A glutamate on a helix of the target is the landmark of this site, with acidic neighbours on one side and an exposed β-strand nearby. The target is a ferredoxin subunit of a nitrite reductase or ring-hydroxylating dioxygenase from Halobacteria, and the binder is a nanobody. All structures and outcomes here come from a structural model, so they are plausible predictions that no measurement has confirmed.

Target sequence: MSEKQKHFVTTADELDDGEHVIVDIKEREIAVFNLDGDYYGLLNYCTHQGGPACEGRLTGELTEDEDGELSYERDGEFVCCPWHGWEFDIKSGHNLARSNEYRVPTYEVVEEGGDLYVTL

Starting nanobody: QLQLVESGGGLVQAGGSLRLSCTASGFEILAGWFRQGPGKEREFVASILRRSGTTNYADSVKGRFTISRDNAKNTLYLQMNSLKSEDTAVYYCAAGNYIVVNPSTLLNRMDYWGKGTRVTVSS

Predicted starting complex, target first:
Amino acid sequence: MSEKQKHFVTTADELDDGEHVIVDIKEREIAVFNLDGDYYGLLNYCTHQGGPACEGRLTGELTEDEDGELSYERDGEFVCCPWHGWEFDIKSGHNLARSNEYRVPTYEVVEEGGDLYVTL
Amino acid sequence: QLQLVESGGGLVQAGGSLRLSCTASGFEILAGWFRQGPGKEREFVASILRRSGTTNYADSVKGRFTISRDNAKNTLYLQMNSLKSEDTAVYYCAAGNYIVVNPSTLLNRMDYWGKGTRVTVSS
């Protein structure tokens, strides 16, 4: 197996909670999110038609309990592709509606010495 | 909803200096200047990161232009020294969250643009 390499993104203090940046690394656009002080990397490529998966608004999900009541949970943990509204879980890359069928590739993000890196 | 307003353009003689300003009304991670000369495509001039202050410049302006920002005033500046006739252009302020190694890709990736301010360098 080839070794993954760290690629500098920006400093950790540049990226506040709830923000993301998009970087071009090895001809891939990778979105790096700060979500509650943890960092996640997603490919900025929508599985629907190749749109910019990570450039839309951040959302949550509707869930239904055993009594049929709806609740809005995990607000800010999904990113919406602005082309056709497909939503992807920032932590896992899985599509919200079709989790078993569609997934955006994820990348490990590490913080070292106050700097953020994506490994790939 | 980020609003960018440029000012400071005008007519200046070759060898002279001019300072452009751009006031932003919002939150951005990357800010920069682009320009479009007569009959040319829009091109990158300079960029700066919000907090680290890391800058990048087009080769054609290195050593002559300086990008800076004043966070207290939410204002981006471009100091243009040793101006040449080829610097004649409409200068645009732009902002976004796309951080790049290659500035040539920024042109298509900036989310917010000002209306531009005209700079004319006479010989």
């Amino acid at each position: 197996m080839s070794e993954k390499q760290k690629h500098f993104v920006t400093t950790a203090d540049e990226l506040d909670d709830g923000e993301h940046v998009i970087v071009d690394i090895k001809e891939r656009e990778i979105a790096v999110f700060n979500l509650d002080g943890d960092y996640y990397g997603l490919l900025n490529y929508c599985t629907h038609q190749g749109g910019p998966a990570c450039e839309g608004r951040l959302t949550g999900e509707l869930t239904e309990d055993e009594d049929g009541e709806l609740s809005y949970e995990r607000d800010g943990e999904f990113v919406c592709c602005p082309w056709h509204g497909w939503e992807f879980d920032i932590k896992s890359g899985h599509n919200l509606a079709r989790s078993n069928e569609y997934r955006v590739p994820t990348y490990e993000v590490v913080e070292e010495g106050g700097d953020l890196y994506v490994t790939l | 909803q980020l609003q960018l307003v440029e000012s400071g353009g005008g007519l200046v003689q070759a060898g002279g200096s001019l300072r452009l300003s751009c006031t932003a009304s919002g939150f951005e991670i990357l800010a920069g200047w682009f320009r479009q000369g007569p009959g040319k495509e829009r091109e990158f001039v300079a960029s700066i990161l919000r907090r680290s202050g890391t800058t990048n410049y087009a080769d054609s302006v290195k050593g002559r232009f300086t990008i800076s920002r004043d966070n207290a005033k939410n204002t981006l500046y471009l100091q243009m020294n040793s101006l040449k006739s080829e610097d004649t252009a409409v200068y645009y302020c732009a902002a976004g969250n796309y951080i790049v190694v290659n500035p040539s890709t920024l042109l298509n990736r900036m989310d917010y643009w000002g209306k531009g301010t005209r700079v004319t360098v006479s010989s």

Numbering runs sequentially along each chain, not by an antibody scheme. The landmark is target E14, which hydrogen-bonds to the backbone of binder R50, R51 and S52 in CDR2. In CDR3, binder N97 and I99 pair backbone to backbone with target I22. Each variant mutates the template, meaning the best nanobody so far.

## Variant 1: position 99

Problem: What does I to W at position 99, in CDR3, do?

Solution: Predicted affinity decreases. The isoleucine rests against target T10, V21 and V23 while its backbone pairs with I22. With tryptophan the model finds no reliable pose, perhaps because the ring is too large to let the backbones meet.

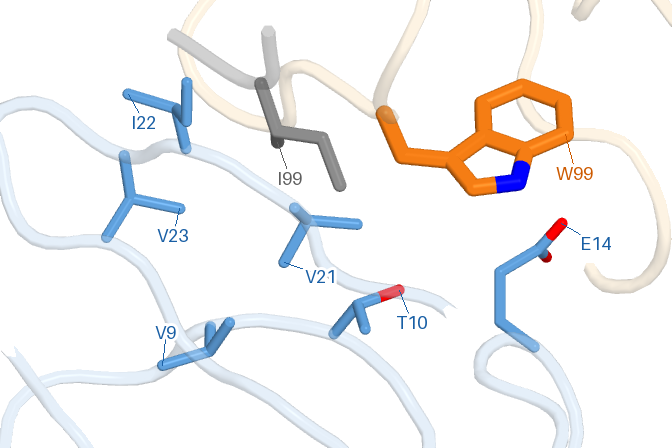
I to W at position 99 is laid onto the template's pose, with the old side chain gray, the new one orange and target residues, including T10, V21 and V23, blue. Here and below, any dashes link polar atoms that lie close in one sampled model; some don't hold up in repeat predictions, and the text doesn't count them.

## Variant 2: position 51

Problem: How does CDR2 respond to R to Y at position 51?

Solution: Predicted binding is greatly reduced. The arginine forms a salt bridge with target D16, hydrogen-bonds to the D13 backbone and lies against E14. The variant cannot be placed confidently, and a neutral ring probably suits this acidic patch poorly.

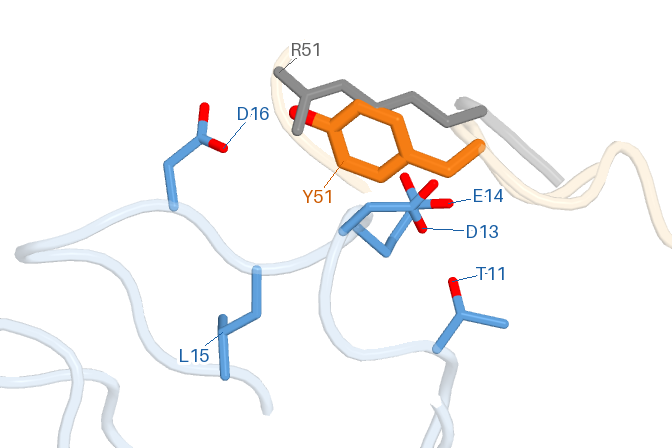
R to Y at position 51 is overlaid on the template's pose near target D13, E14 and D16.

## Variant 3: positions 98 and 109

Problem: What follows from Y to W at position 98 together with R to K at position 109, both in CDR3?

Solution: This variant outperforms the template in silico and replaces it. Tryptophan covers target I22 and E29 as tyrosine does, and lysine keeps the salt bridge to E29. A broader ring may pack better, but the partners are unchanged and neither mutation can be credited alone.

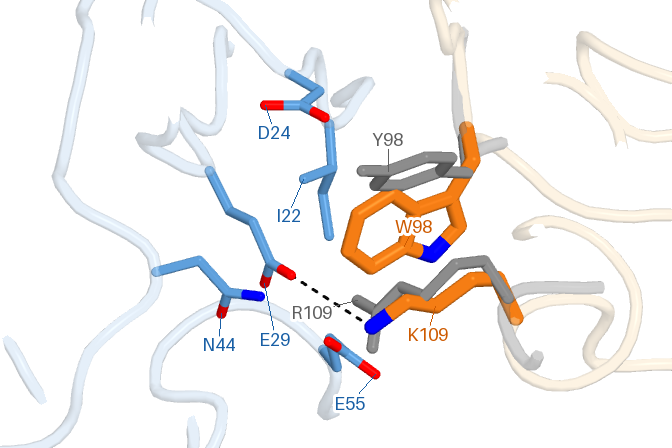
Y to W at position 98 and R to K at position 109 appear with target I22, E29 and E55.

## Variant 4: position 100

Problem: Does V to H at position 100, in CDR3, help or hurt?

Solution: Predicted affinity decreases sharply. The valine has no lasting target contact in this template, and the histidine variant has no dependable pose. The contacts do not explain the loss.

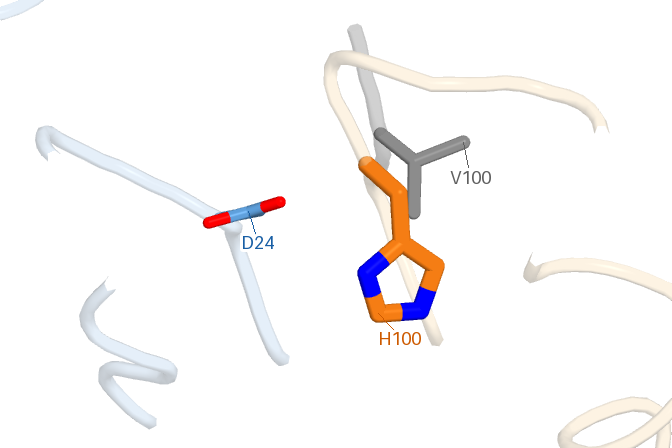
V to H at position 100 is laid onto the template's pose beside target D24.

## Variant 5: positions 51 and 99

Problem: What if R to N at position 51 is combined with I to W at position 99?

Solution: The pair underperforms by a wide margin in silico, and its placement is uncertain. Asparagine cannot replace the salt bridge to target D16, while tryptophan may crowd target V21 and V23. Either or both could be responsible.

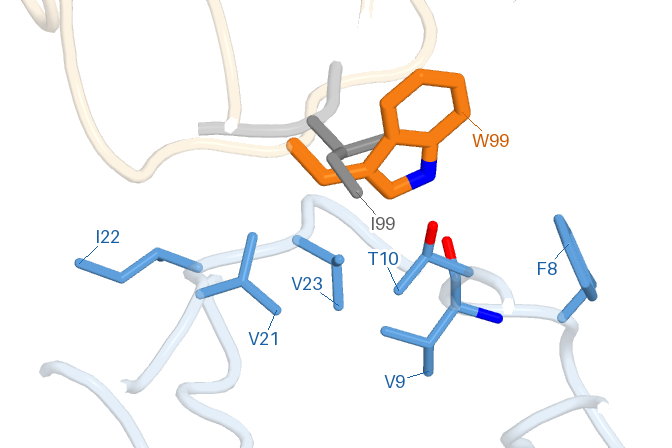
I to W at position 99 is overlaid on the template's pose among target T10, V21 and V23.

## Variant 6: positions 49 and 50

Problem: How do L to N at position 49 and R to N at position 50 fare together in CDR2?

Solution: Predicted binding is much reduced, with no convincing pose. Binder R50 makes salt bridges to target E14 and E19, whereas binder L49 only grazes T10 and E14. Lost charge is a tempting explanation, but the leucine may matter too.

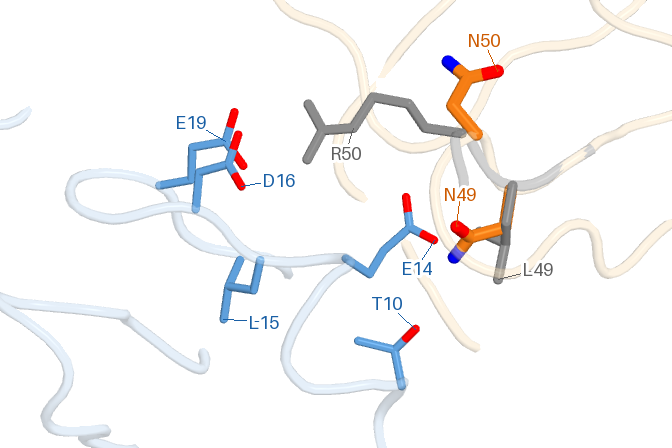
L to N at position 49 and R to N at position 50 are laid onto the template's pose near target T10, E14 and E19.

## Variant 7: position 99

Problem: With W98 and K109 in the template, what does I to W at position 99 do alone?

Solution: Predicted affinity decreases steeply. Isoleucine's fit against target T10, V21 and V23 again gives way to an unresolved pose, suggesting that this template has no room for the ring either.

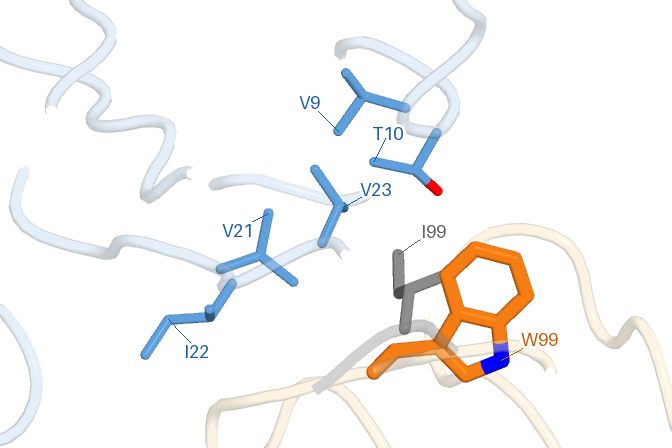
I to W at position 99 is superimposed on the template's pose with target T10, V21, I22 and V23.

## Variant 8: position 31

Problem: What comes of A to M at position 31, at the end of CDR1?

Solution: Predicted binding is greatly improved, and M31 joins the template. Neither residue steadily touches the target. The new contacts arise in CDR3, where V100 now packs against target D24 and the V101 backbone hydrogen-bonds to it. Methionine may act indirectly, supporting that loop from within the nanobody.

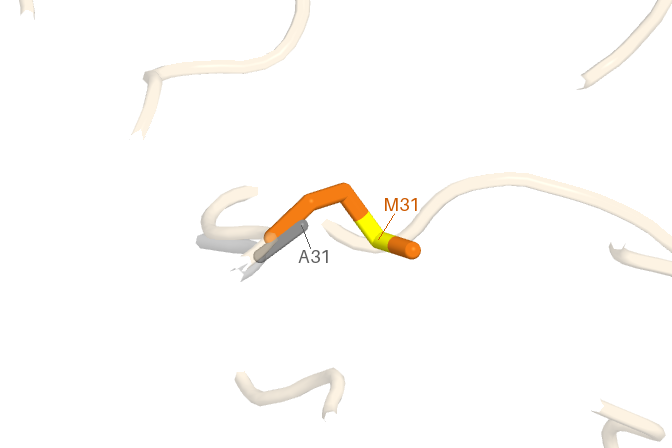
A to M at position 31 is shown with no target residue close enough to draw.

## Variant 9: position 109

Problem: What is the effect of K to Y at position 109?

Solution: The variant underperforms heavily in silico. Lysine's salt bridge to target E29 is lost, and no trustworthy pose emerges. Since arginine and lysine both make that bridge, positive charge seems to be what this position needs.

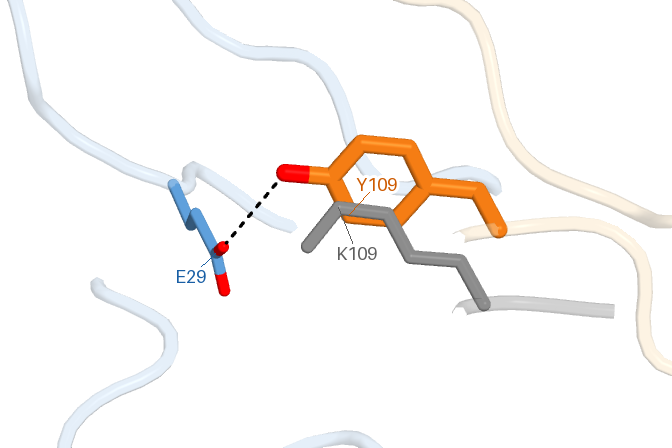
K to Y at position 109 appears with target E29.

## Variant 10: positions 50 and 97

Problem: Where do R to K at position 50 and N to S at position 97 lead?

Solution: Predicted affinity decreases greatly, leaving the pose in doubt. Lysine keeps the charge but may not span target E14 and E19 as arginine's forked tip does. Serine may be too short for asparagine's hydrogen bond to the target H20 backbone. The two effects cannot be separated here.

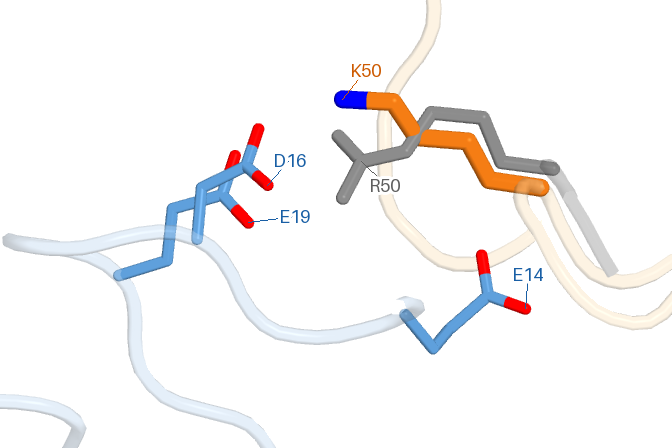
R to K at position 50 is laid onto the template's pose near target E14, D16 and E19.

## Variant 11: position 29

Problem: How does CDR1 respond to I to Y at position 29?

Solution: Predicted binding is strongly reduced. Isoleucine makes a hydrophobic contact with target V21, while the tyrosine variant has no settled position. Its longer, polar-tipped side chain may not fit the space.

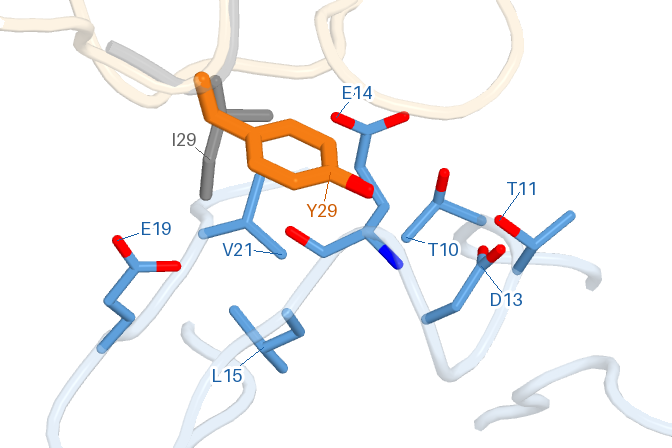
I to Y at position 29 is overlaid on the template's pose among target E14, E19 and V21.

## Variant 12: position 49

Problem: What happens with L to T at position 49 alone?

Solution: There is a large decrease in predicted affinity, and no reliable pose. Leucine's faint contact with target T10 and E14 hardly accounts for this. It may help shape CDR2 in a way that a smaller polar residue cannot.

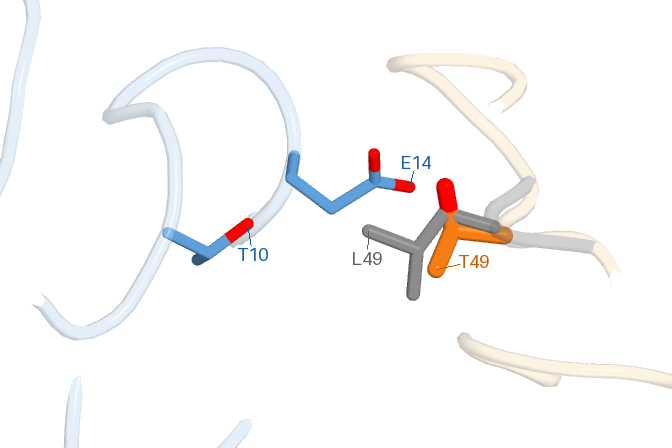
L to T at position 49 is laid onto the template's pose beside target T10 and E14.

## Variant 13: position 100

Problem: With M31 in the template, what does V to H at position 100 do?

Solution: Predicted affinity increases, and this variant becomes the template. Where valine leans on target D24, histidine packs against target V9 and hydrogen-bonds to its backbone. Binder I99 also reaches V9, binder I99 and V101 lose their backbone bonds to D24, and binder K109 moves its salt bridge from target E29 to E55.

The same mutation fares very poorly in variant 4, whose template differs only at position 31. Methionine plausibly positions CDR3 so that histidine can find a partner.

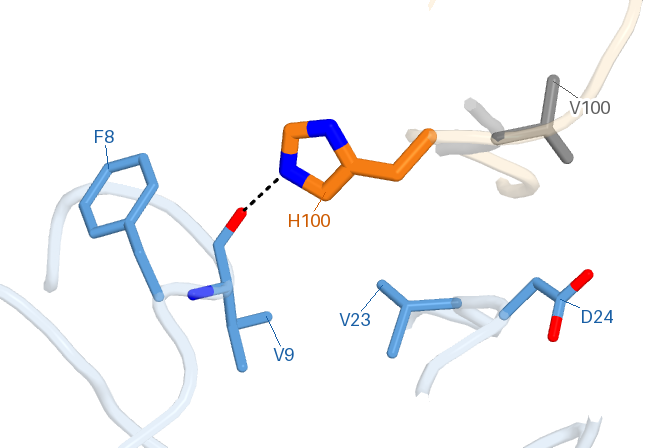
V to H at position 100 appears with target F8, V9, V23 and D24.

## Variant 14: positions 50 and 97

Problem: What results from R to H at position 50 with N to P at position 97?

Solution: In silico, the pair underperforms severely and cannot be placed with confidence. Histidine, short and mostly neutral, is unlikely to bridge target E14 and E19. Proline lacks a backbone NH and may disturb the pairing with target I22. Either could suffice.

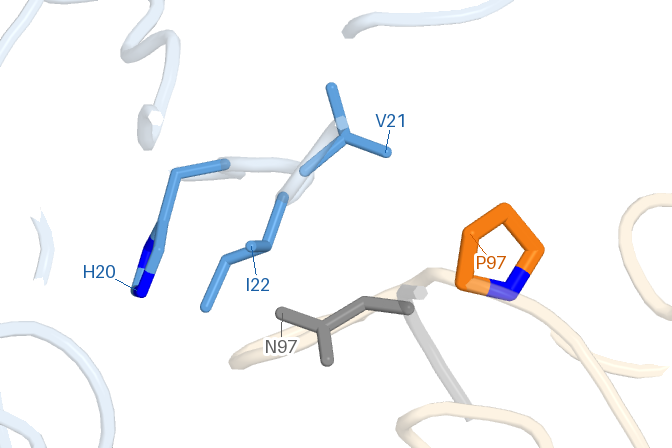
N to P at position 97 is shown with target H20, V21 and I22.

## Variant 15: position 97

Problem: How does N to L at position 97 fare by itself?

Solution: Predicted binding is sharply reduced, and the pose is uncertain. Asparagine hydrogen-bonds to the target H20 backbone. Leucine is similar in size but its side chain cannot do so, which points to a need for the polar amide.

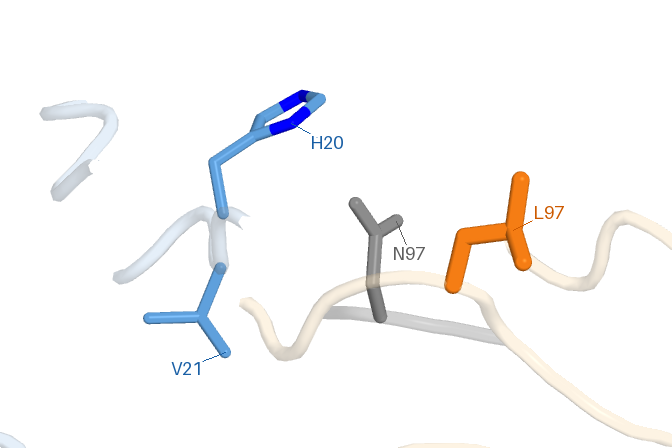
N to L at position 97 is overlaid on the template's pose near target H20 and V21.

## Variant 16: position 99

Problem: What does I to L at position 99 do?

Solution: Predicted binding is essentially unchanged, so the template keeps isoleucine. Leucine preserves the backbone pairing with target I22 and the contact with V21, trading V9 and V23 for T10. Set beside tryptophan, it suggests that size matters more here than branching.

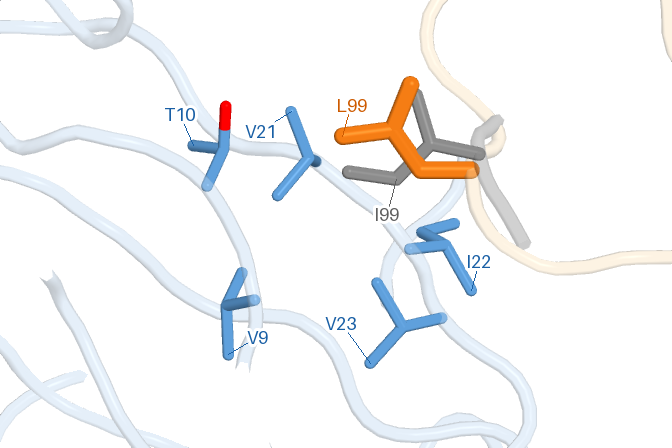
I to L at position 99 appears with target V9, T10, V21, I22 and V23.

## What the predictions favor

The best design is variant 13, which far outperforms the start in silico and has a confidently modelled interface. It carries A to M at position 31, Y to W at position 98, V to H at position 100 and R to K at position 109.

Final nanobody: QLQLVESGGGLVQAGGSLRLSCTASGFEILMGWFRQGPGKEREFVASILRRSGTTNYADSVKGRFTISRDNAKNTLYLQMNSLKSEDTAVYYCAAGNWIHVNPSTLLNKMDYWGKGTRVTVSS

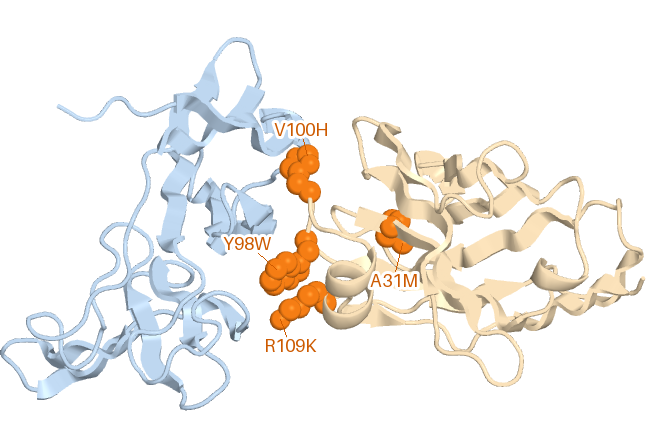
The whole final complex shows the target in pale blue and the binder in pale orange, with side chains that differ from the start as orange spheres.

Facing target E14, D16 and E19, the predictions favor arginines at binder positions 50 and 51, although position 50 is never varied alone. Along the target strand from H20 to V23, they favor backbone pairing, with asparagine at binder position 97, an aromatic ring at 98 and isoleucine or leucine at 99. A positive side chain at 109 meets target E29 or E55.

Around this core, they favor binder I29, L49 and M31, with H100 favored only alongside M31. They argue against large rings at 29 and 99, a small polar residue at 49, losing the amide at 97, and removing the positive charges that face this acidic surface.